# Designing a minibinder along a strand of a DUF3168 protein

An arginine stands in a loop of this DUF3168 domain-containing protein, a positive charge just ahead of a short, hydrophobic strand. That loop and strand, with a nearby helix and sheet, form the site for a 71-residue minibinder.

Target sequence: MSAFNDILGDIKTRLETIVGVPPVVIRSRAILLESDALPTIIVSPLQETNAIDAFNLTVAWDYTVQVTIVQAANRIYSANVAAYLQLREDIRQKLYQPTLLTVTGIIGMEINMQPAFESVMGNVNNYDISGMTITYRRLEARSA

Starting binder: GRIILLPPYGGFYITVDVPEPGRFTVYWKSVKDDPNDDDWDSETVDTDDKGLSADEIVERAIVVVRAAAAR

This is the structural model for those sequences.
């Protein structure tokens, strides 16, 4: 089982502990299908890169995950906007931890929040779309 | 059905409309275009393969957009 796949699973498991969280699905890309029930949270792999080129028996790798919230557009009333922003915050707070559940060797993490309301695809499709990226830095054994 | 790439890819917003197996229309718009402009480019693809998954259709859609951008 790849480390990246296990990272995606750990994120999904953590998000599923948020009370009232929409369904969390793992996908190879952040796509929405017409058959998908809304709201939903999509967890997808984005990138893995060499972070630090160590000269000893270890190297660091960065694993970047995209987390995307999608719901039917509901921006007319301030209470609906507040609930949506609270969900974004709950996700960020749940994921802002220096370790993962099953994956070992994590030495750092960074969350980058994307705009609260994506304006092009959201407006065209009448959705509220938001995301964030989470990058985990993992220390790994170097092959001889 | 409809498939939406939520973040832009390769500098383009992309959606795909799949009205029936073996036929899909790719719509795309450059991230550099005016966000208020409703004009999207499009291309329809017909294929004998009626069993393509959503992931496979997305990969073909990306090829269409990339080829159009190279022109």
């Amino acid at each position: 089982m790849s480390a990246f796949n296990d990272i995606l699973g750990d994120i999904k498991t953590r998000l599923e502990t948020i009370v009232g969280v929409p369904p969390v699905v793992i996908r190879s890309r952040a796509i929405l299908l017409e058959s998908d029930a809304l709201p939903t949270i999509i967890v997808s792999p984005l990138q893995e890169t060499n972070a630090i080129d160590a000269f000893n028996l270890t190297v660091a790798w960065d694993y970047t995950v995209q987390v995307t919230i999608v719901q039917a557009a509901n921006r007319i009333y301030s209470a609906n906007v507040a609930a949506y922003l609270q969900l974004r915050e709950d996700i960020r707070q749940k994921l802002y931890q220096p370790t993962l559940l099953t994956v070992t060797g994590i030495i750092g993490m960074e969350i980058n929040m994307q705009p609260a309301f994506e304006s092009v695809m959201g407006n065209v499709n009448n959705y509220d779309i938001s995301g964030m990226t989470i990058t985990y830095r993992r220390l790994e054994a170097r092959s001889a | 059905g409809r498939i939406i790439l939520l973040p832009p890819y390769g500098g383009f917003y992309i959606t795909v409309d799949v009205p029936e197996p073996g036929r899909f229309t790719v719509y795309w718009k450059s991230v550099k275009d005016d966000p208020n402009d409703d004009d999207w480019d499009s291309e329809t693809v017909d294929t004998d393969d009626k069993g393509l998954s959503a992931d496979e259709i997305v990969e073909r859609a990306i090829v269409v957009v990339r080829a159009a951008a190279a022109r």

All structures and binding effects described here are computed, and none comes from a laboratory measurement.

The binder's first strand pairs with the target's, making backbone hydrogen bonds from binder R2, I4 and L6 to target E34, L32 and A30. Binder Y13, T15 and W40 lean on target M121 in the helix, while the binder's own helix reaches the arginine, target R29.

Every mutation is in the binder. A script chooses the mutations, and each variant is built on and compared with the reference, the best design so far.

## 1. What does I3L do in the first strand?

I3L has a strongly negative predicted effect. Binder I3 rests against target I31 and L33, but with leucine the model finds no reliable way to place the binder. Isoleucine branches next to the backbone, which suits a strand, so its shape may matter as much as its hydrophobicity.

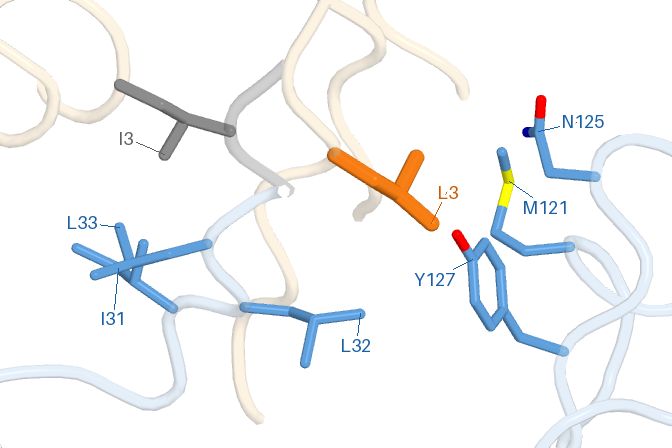
I3L near target I31, L32 and L33, with the old side chain in gray, the new one in orange and target residues in blue. Dashes in these pictures mark polar contacts in a single prediction; some don't hold up in repeat predictions, and the text doesn't count them.

## 2. How does D55S fare in the helix?

With D55S, predicted affinity is essentially unchanged, and the starting design remains the reference. Binder D55 hydrogen-bonds to target S28, which the shorter serine only grazes. Elsewhere, the binder gains packing on target R29 and loses some on I31 and L32. The hydrogen bond looks dispensable, or these shifts offset its loss.

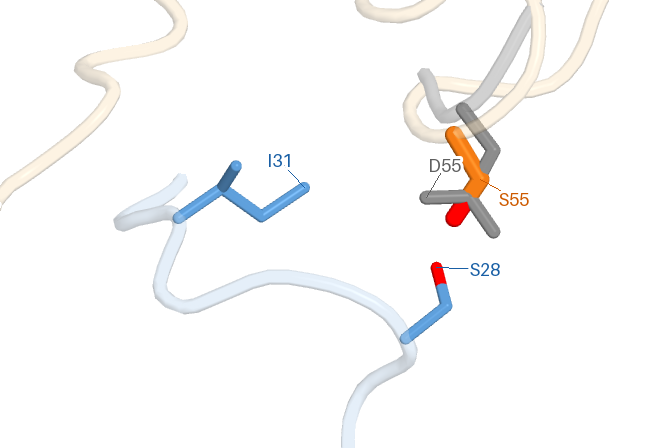
D55S with target S28 and I31.

## 3. What happens with R2S+I4A?

R2S+I4A is expected to be a weaker binder. Both positions keep their backbone hydrogen bonds, but serine gives up the arginine's bond to target N125, and alanine loses the isoleucine's packing on target L32, M121 and N125. Strand pairing seems to need side-chain support, though the two mutations cannot be judged separately.

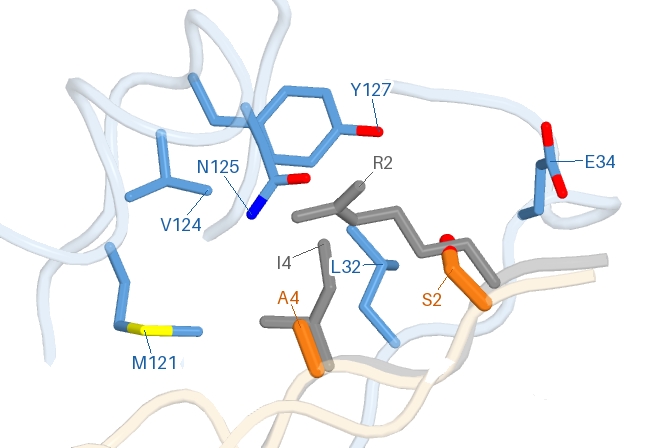
R2S+I4A near target L32, E34, M121 and N125.

## 4. What comes of L6F+D55N?

The calculation heavily disfavors L6F+D55N and produces no convincing complex. In the reference, binder L6 nestles among target A30, I31, L32, T68, V70 and I129, while binder D55 bonds to target S28. A ring could crowd the leucine's pocket, but this variant alone cannot show which mutation is responsible.

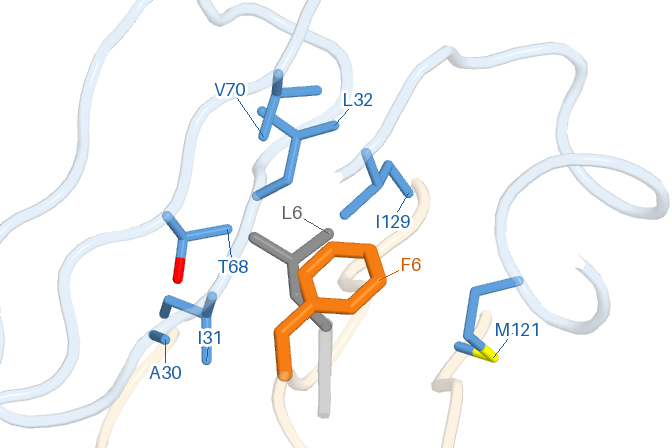
L6F among target A30, L32, T68, V70 and I129.

## 5. Does G1S matter at the N-terminus?

G1S leaves predicted binding about where it is and is not kept. Glycine and serine both just brush target E34, so the added hydroxyl appears to have little to do at this fringe of the interface.

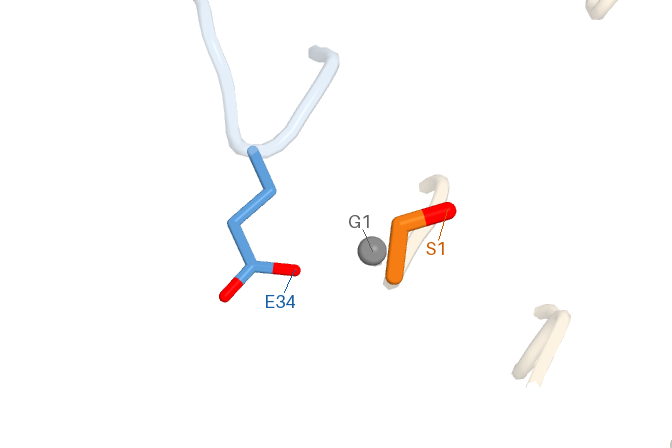
G1S beside target E34.

## 6. How does L5K affect the paired strand?

Predicted affinity is far lower with L5K, and the binder's placement becomes uncertain. Binder L5 lies against target I31. Lysine brings a charged tip to that nonpolar contact, not far from target R29, which plausibly makes it a poor match.

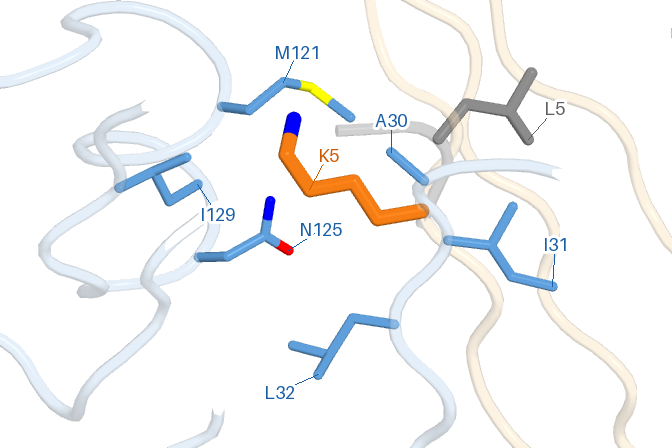
L5K laid onto the earlier design's pose, near target A30, I31 and L32.

## 7. What does L6F do by itself?

L6F alone has a large negative predicted effect, again without a dependable pose. The setback in variant 4 therefore does not require D55N. Phenylalanine is hydrophobic too, so the likely difficulty is fitting its broad, rigid ring where leucine meets target L32, T68, V70 and I129.

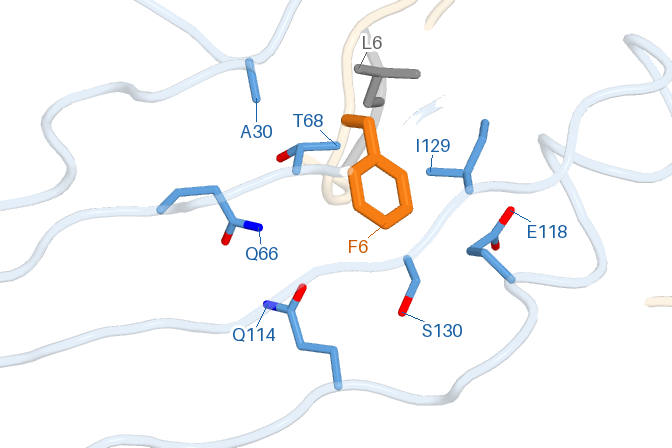
L6F with target A30, Q66, T68 and I129.

## 8. And what about L5Y?

L5Y is favored by the calculation and becomes the reference. Tyrosine keeps the leucine's contact with target I31. Binder Y9 and V58 gain packing on target R29, while binder I4 loses its packing on target L32.

Unlike lysine, tyrosine offers a broad, uncharged surface, which may help seat the neighboring residues. Its own partner is unchanged, so the contacts explain the gain only in part.

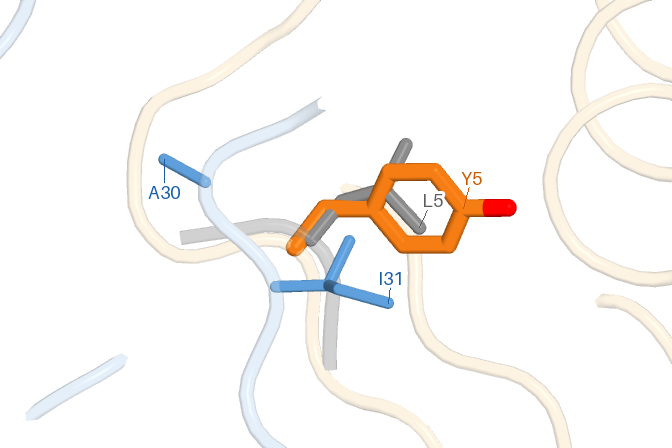
L5Y beside target A30 and I31.

## 9. What does P7L bring to the loop?

The predicted effect of P7L is positive, and it is carried forward alongside L5Y. Binder P7 touches target A30, whereas leucine reaches Q66 in the target's sheet. Binder A54 also comes into contact with target L33. The longer side chain probably helps by extending the interface, and removing proline may let the loop adjust.

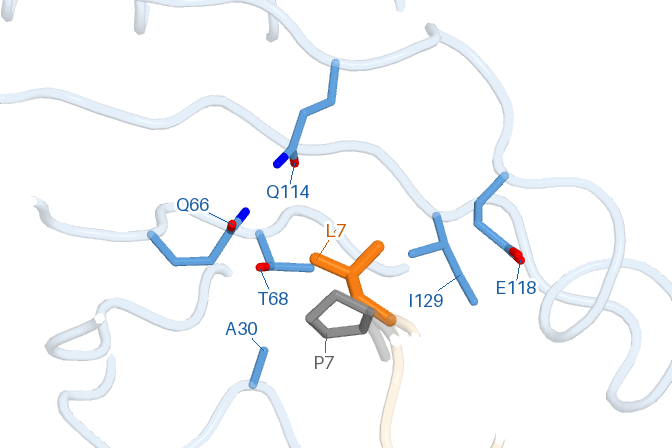
P7L near target A30, Q66, T68 and Q114.

## 10. Where does L7Y+Y9D lead?

L7Y+Y9D is expected to be a stronger binder and takes over as the reference. Where leucine meets only target Q66, binder Y7 lies against A30, Q66 and T68 and hydrogen-bonds to Q66, T68 and Q114. At position 9, aspartate replaces the tyrosine's packing and hydrogen bond to target R29 with a salt bridge. Binder P35 and E59 also gain packing on target V120 and R29, respectively.

Both mutations make chemical sense, offering a hydroxyl to a polar patch and an acid to an arginine. Because they arrive together, neither can claim the credit alone.

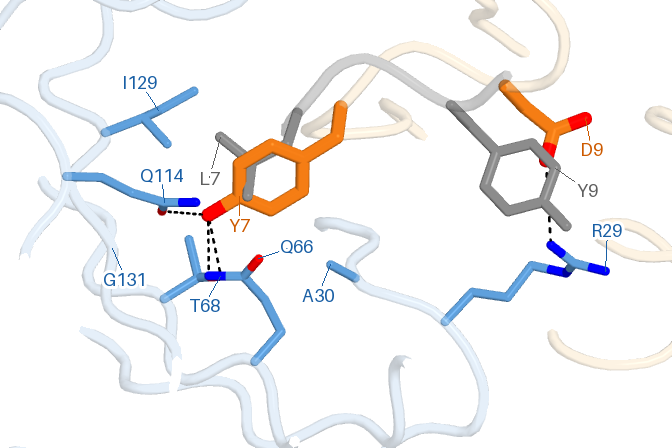
L7Y+Y9D with target R29, A30, Q66, T68 and Q114.

## 11. Does I62L make a difference?

I62L makes no appreciable difference to predicted affinity, so the reference stands. Either side chain at this helix position packs against target R29, suggesting that the exact branching is unimportant here. Binder Y7 loses its hydrogen bond to target Q114 at no evident cost.

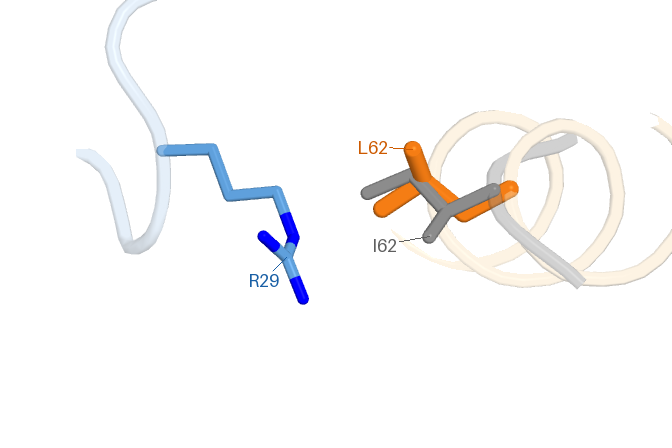
I62L beside target R29.

## 12. What is the effect of P35N+E59K?

Predicted affinity is lower for P35N+E59K. Binder P35 sits against target V120 and V124, and binder E59 forms a salt bridge with target R29. Neither replacement holds a lasting contact. Binder Y7 also shifts, trading its hydrogen bonds to target Q66 and T68 for one to the backbone of G131.

Asparagine is a polar partner for two valines, and lysine could be repelled by the arginine. Either or both may account for the decline.

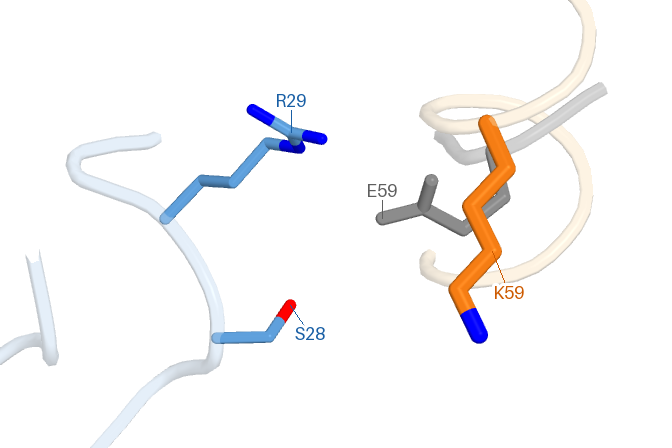
E59K near target S28 and R29.

## 13. How does L6F behave in the current reference?

L6F is strongly disfavored by the calculation here too, although this time there is a pose to inspect. The backbone bond to target A30 survives. The ring touches target L32, V70, Y127 and I129, but gives up the leucine's packing on A30, I31 and T68.

Next door, binder Y7 loses its hydrogen bonds to target Q66 and T68. This suggests that the ring sits differently in the pocket and displaces the loop.

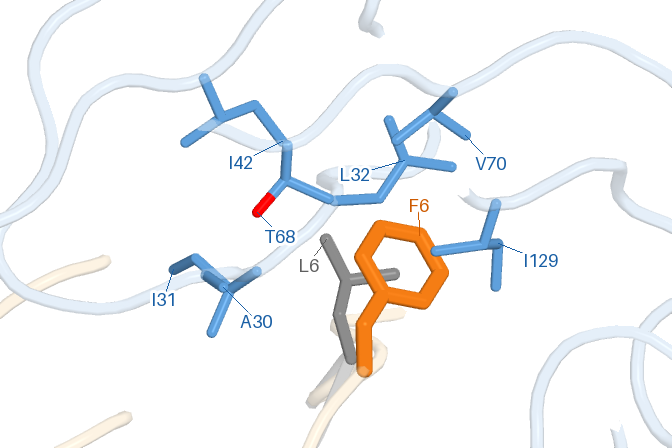
L6F among target L32, I42, T68, V70 and I129.

## 14. What changes with Y7S?

Y7S has a negative predicted effect. Serine keeps a hydroxyl but only skims target A30, and the tyrosine's packing and hydrogen bonds are gone. Some packing by binder P35 and E59 goes too. Since binder D9 is still present, this variant shows that Y7 contributes in its own right, probably because the ring both supplies surface and carries the hydroxyl far enough.

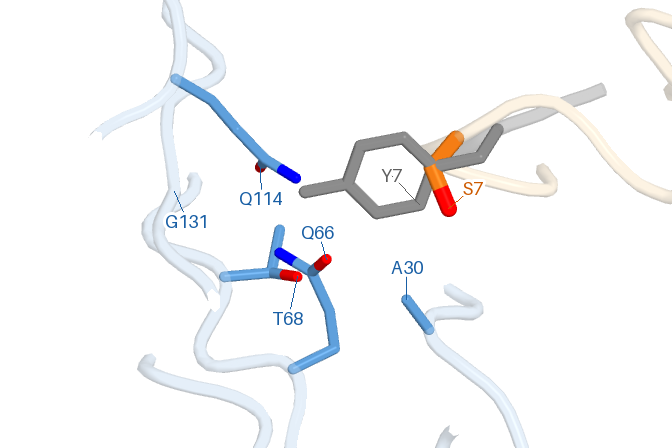
Y7S with target A30, Q66, T68 and Q114.

## 15. What does I14P do in the second strand?

I14P is expected to be a much weaker binder. Both residues make only glancing contact with target M121, so the cause is probably indirect. Proline lacks the backbone NH used in sheet pairing and may distort the binder's fold. Consistent with that, binder L6, Y7 and W40 lose contacts with target L32, Q114 and M121, respectively.

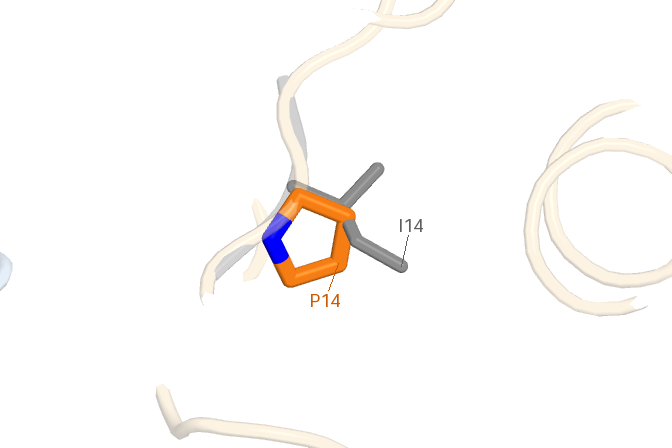
I14P, with no target residue close enough to be drawn.

## 16. How does P35V compare?

The predicted effect of P35V is neutral, and the reference keeps its proline. Valine covers the same target residues, V120 and V124. A compact nonpolar side chain seems sufficient for this patch of the helix, with no special need for proline's ring.

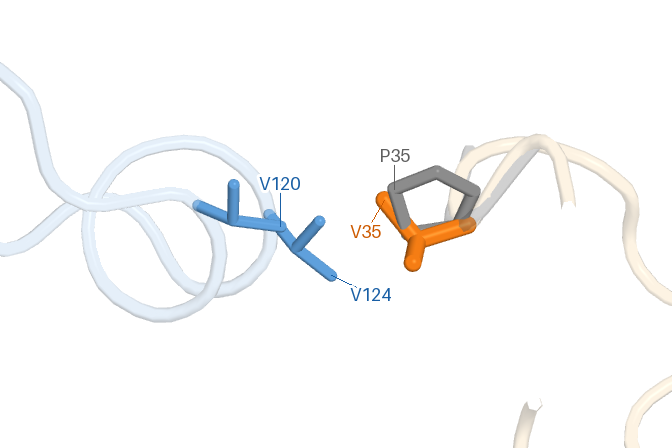
P35V beside target V120 and V124.

## 17. What follows from V58S?

V58S is predicted to bind about as well as the reference and is not adopted. Binder V58 touches target R29 and I31, and serine retains only I31. Binder E59 gains a hydrogen bond to target S28, while binder Y7 loses its bond to target Q114. These small changes may simply balance.

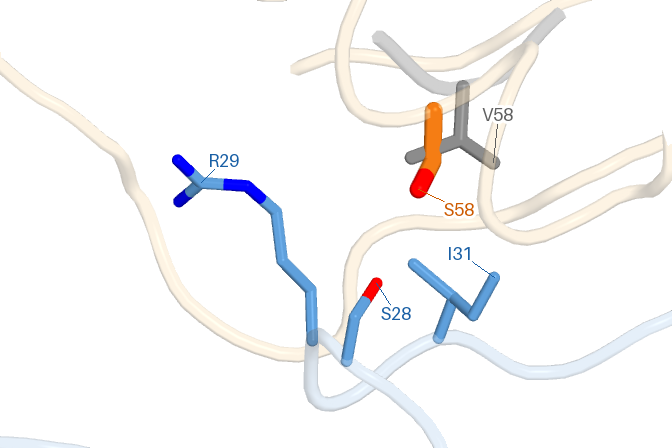
V58S near target S28, R29 and I31.

## 18. How does R2Y work out?

R2Y brings no real change in predicted affinity and is left behind. Tyrosine preserves the backbone bonds and packing with target E34, and swaps the arginine's hydrogen bond to target N125 for one to Y127. A positive charge seems unnecessary here, despite the neighboring glutamate.

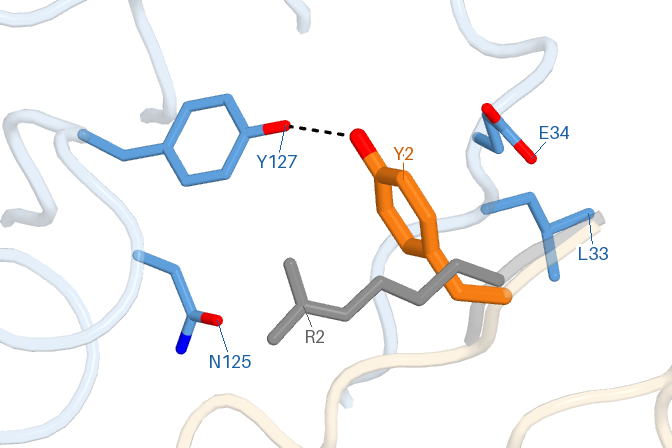
R2Y with target L33, E34, N125 and Y127.

## 19. What does Y7P+T15D do?

Predicted affinity is much lower with Y7P+T15D, and no trustworthy pose emerges. Proline cannot reproduce the tyrosine's hydrogen bonds to target Q66, T68 and Q114. Aspartate puts a charge where binder T15 lightly touches the nonpolar target M121. The starting design docks with proline at position 7, so that mutation need not explain the whole loss.

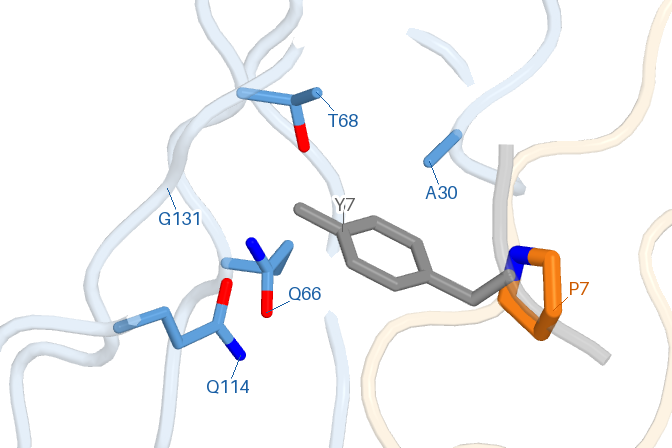
Y7P near target A30, Q66, T68 and Q114.

## What does this target want from a binder?

The best design overall is variant 10, which differs from the start by L5Y+P7Y+Y9D. It is expected to be a far stronger binder than the starting design, and its interface is modelled with confidence.

Final binder: GRIIYLYPDGGFYITVDVPEPGRFTVYWKSVKDDPNDDDWDSETVDTDDKGLSADEIVERAIVVVRAAAAR

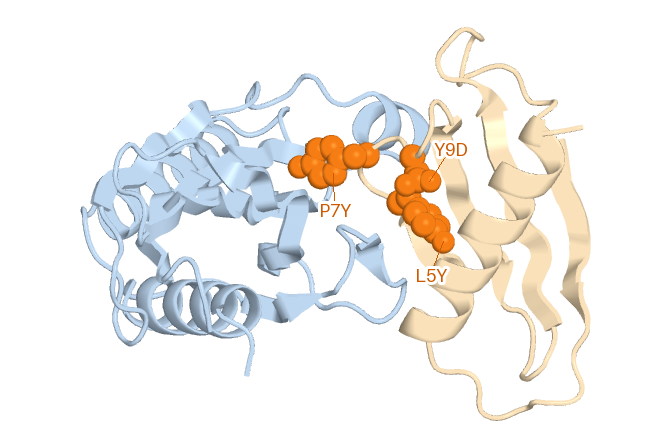
The final complex, with the target in pale blue, the binder in pale orange and side chains that differ from the start as orange spheres.

The predictions favor a binder strand that pairs with target A30, L32 and E34 and backs up that pairing with well-fitted side chains. They prefer isoleucine to leucine at binder position 3, and leucine to phenylalanine at position 6, in the pocket by target T68, V70 and I129. Position 5 does best with tyrosine against target I31. Keeping I4 also looks sensible, although it is mutated only as part of a pair.

Beyond the strand, the calculation favors tyrosine at binder position 7, long enough to reach target Q66 and T68. The best design offers target R29 the acids D9 and E59, though neither is tested alone. It covers target V120, M121 and V124 with Y13, W40 and a compact nonpolar residue at position 35. Binder positions 1, 2, 55, 58 and 62 each tolerate a substitution.

The clearest things to avoid, according to the predictions, are leucine at binder position 3, lysine at 5, phenylalanine at 6, serine at 7 and proline at 14. The paired mutations also suggest caution with positive charge facing target R29 and with polar side chains facing the target's hydrophobic helix.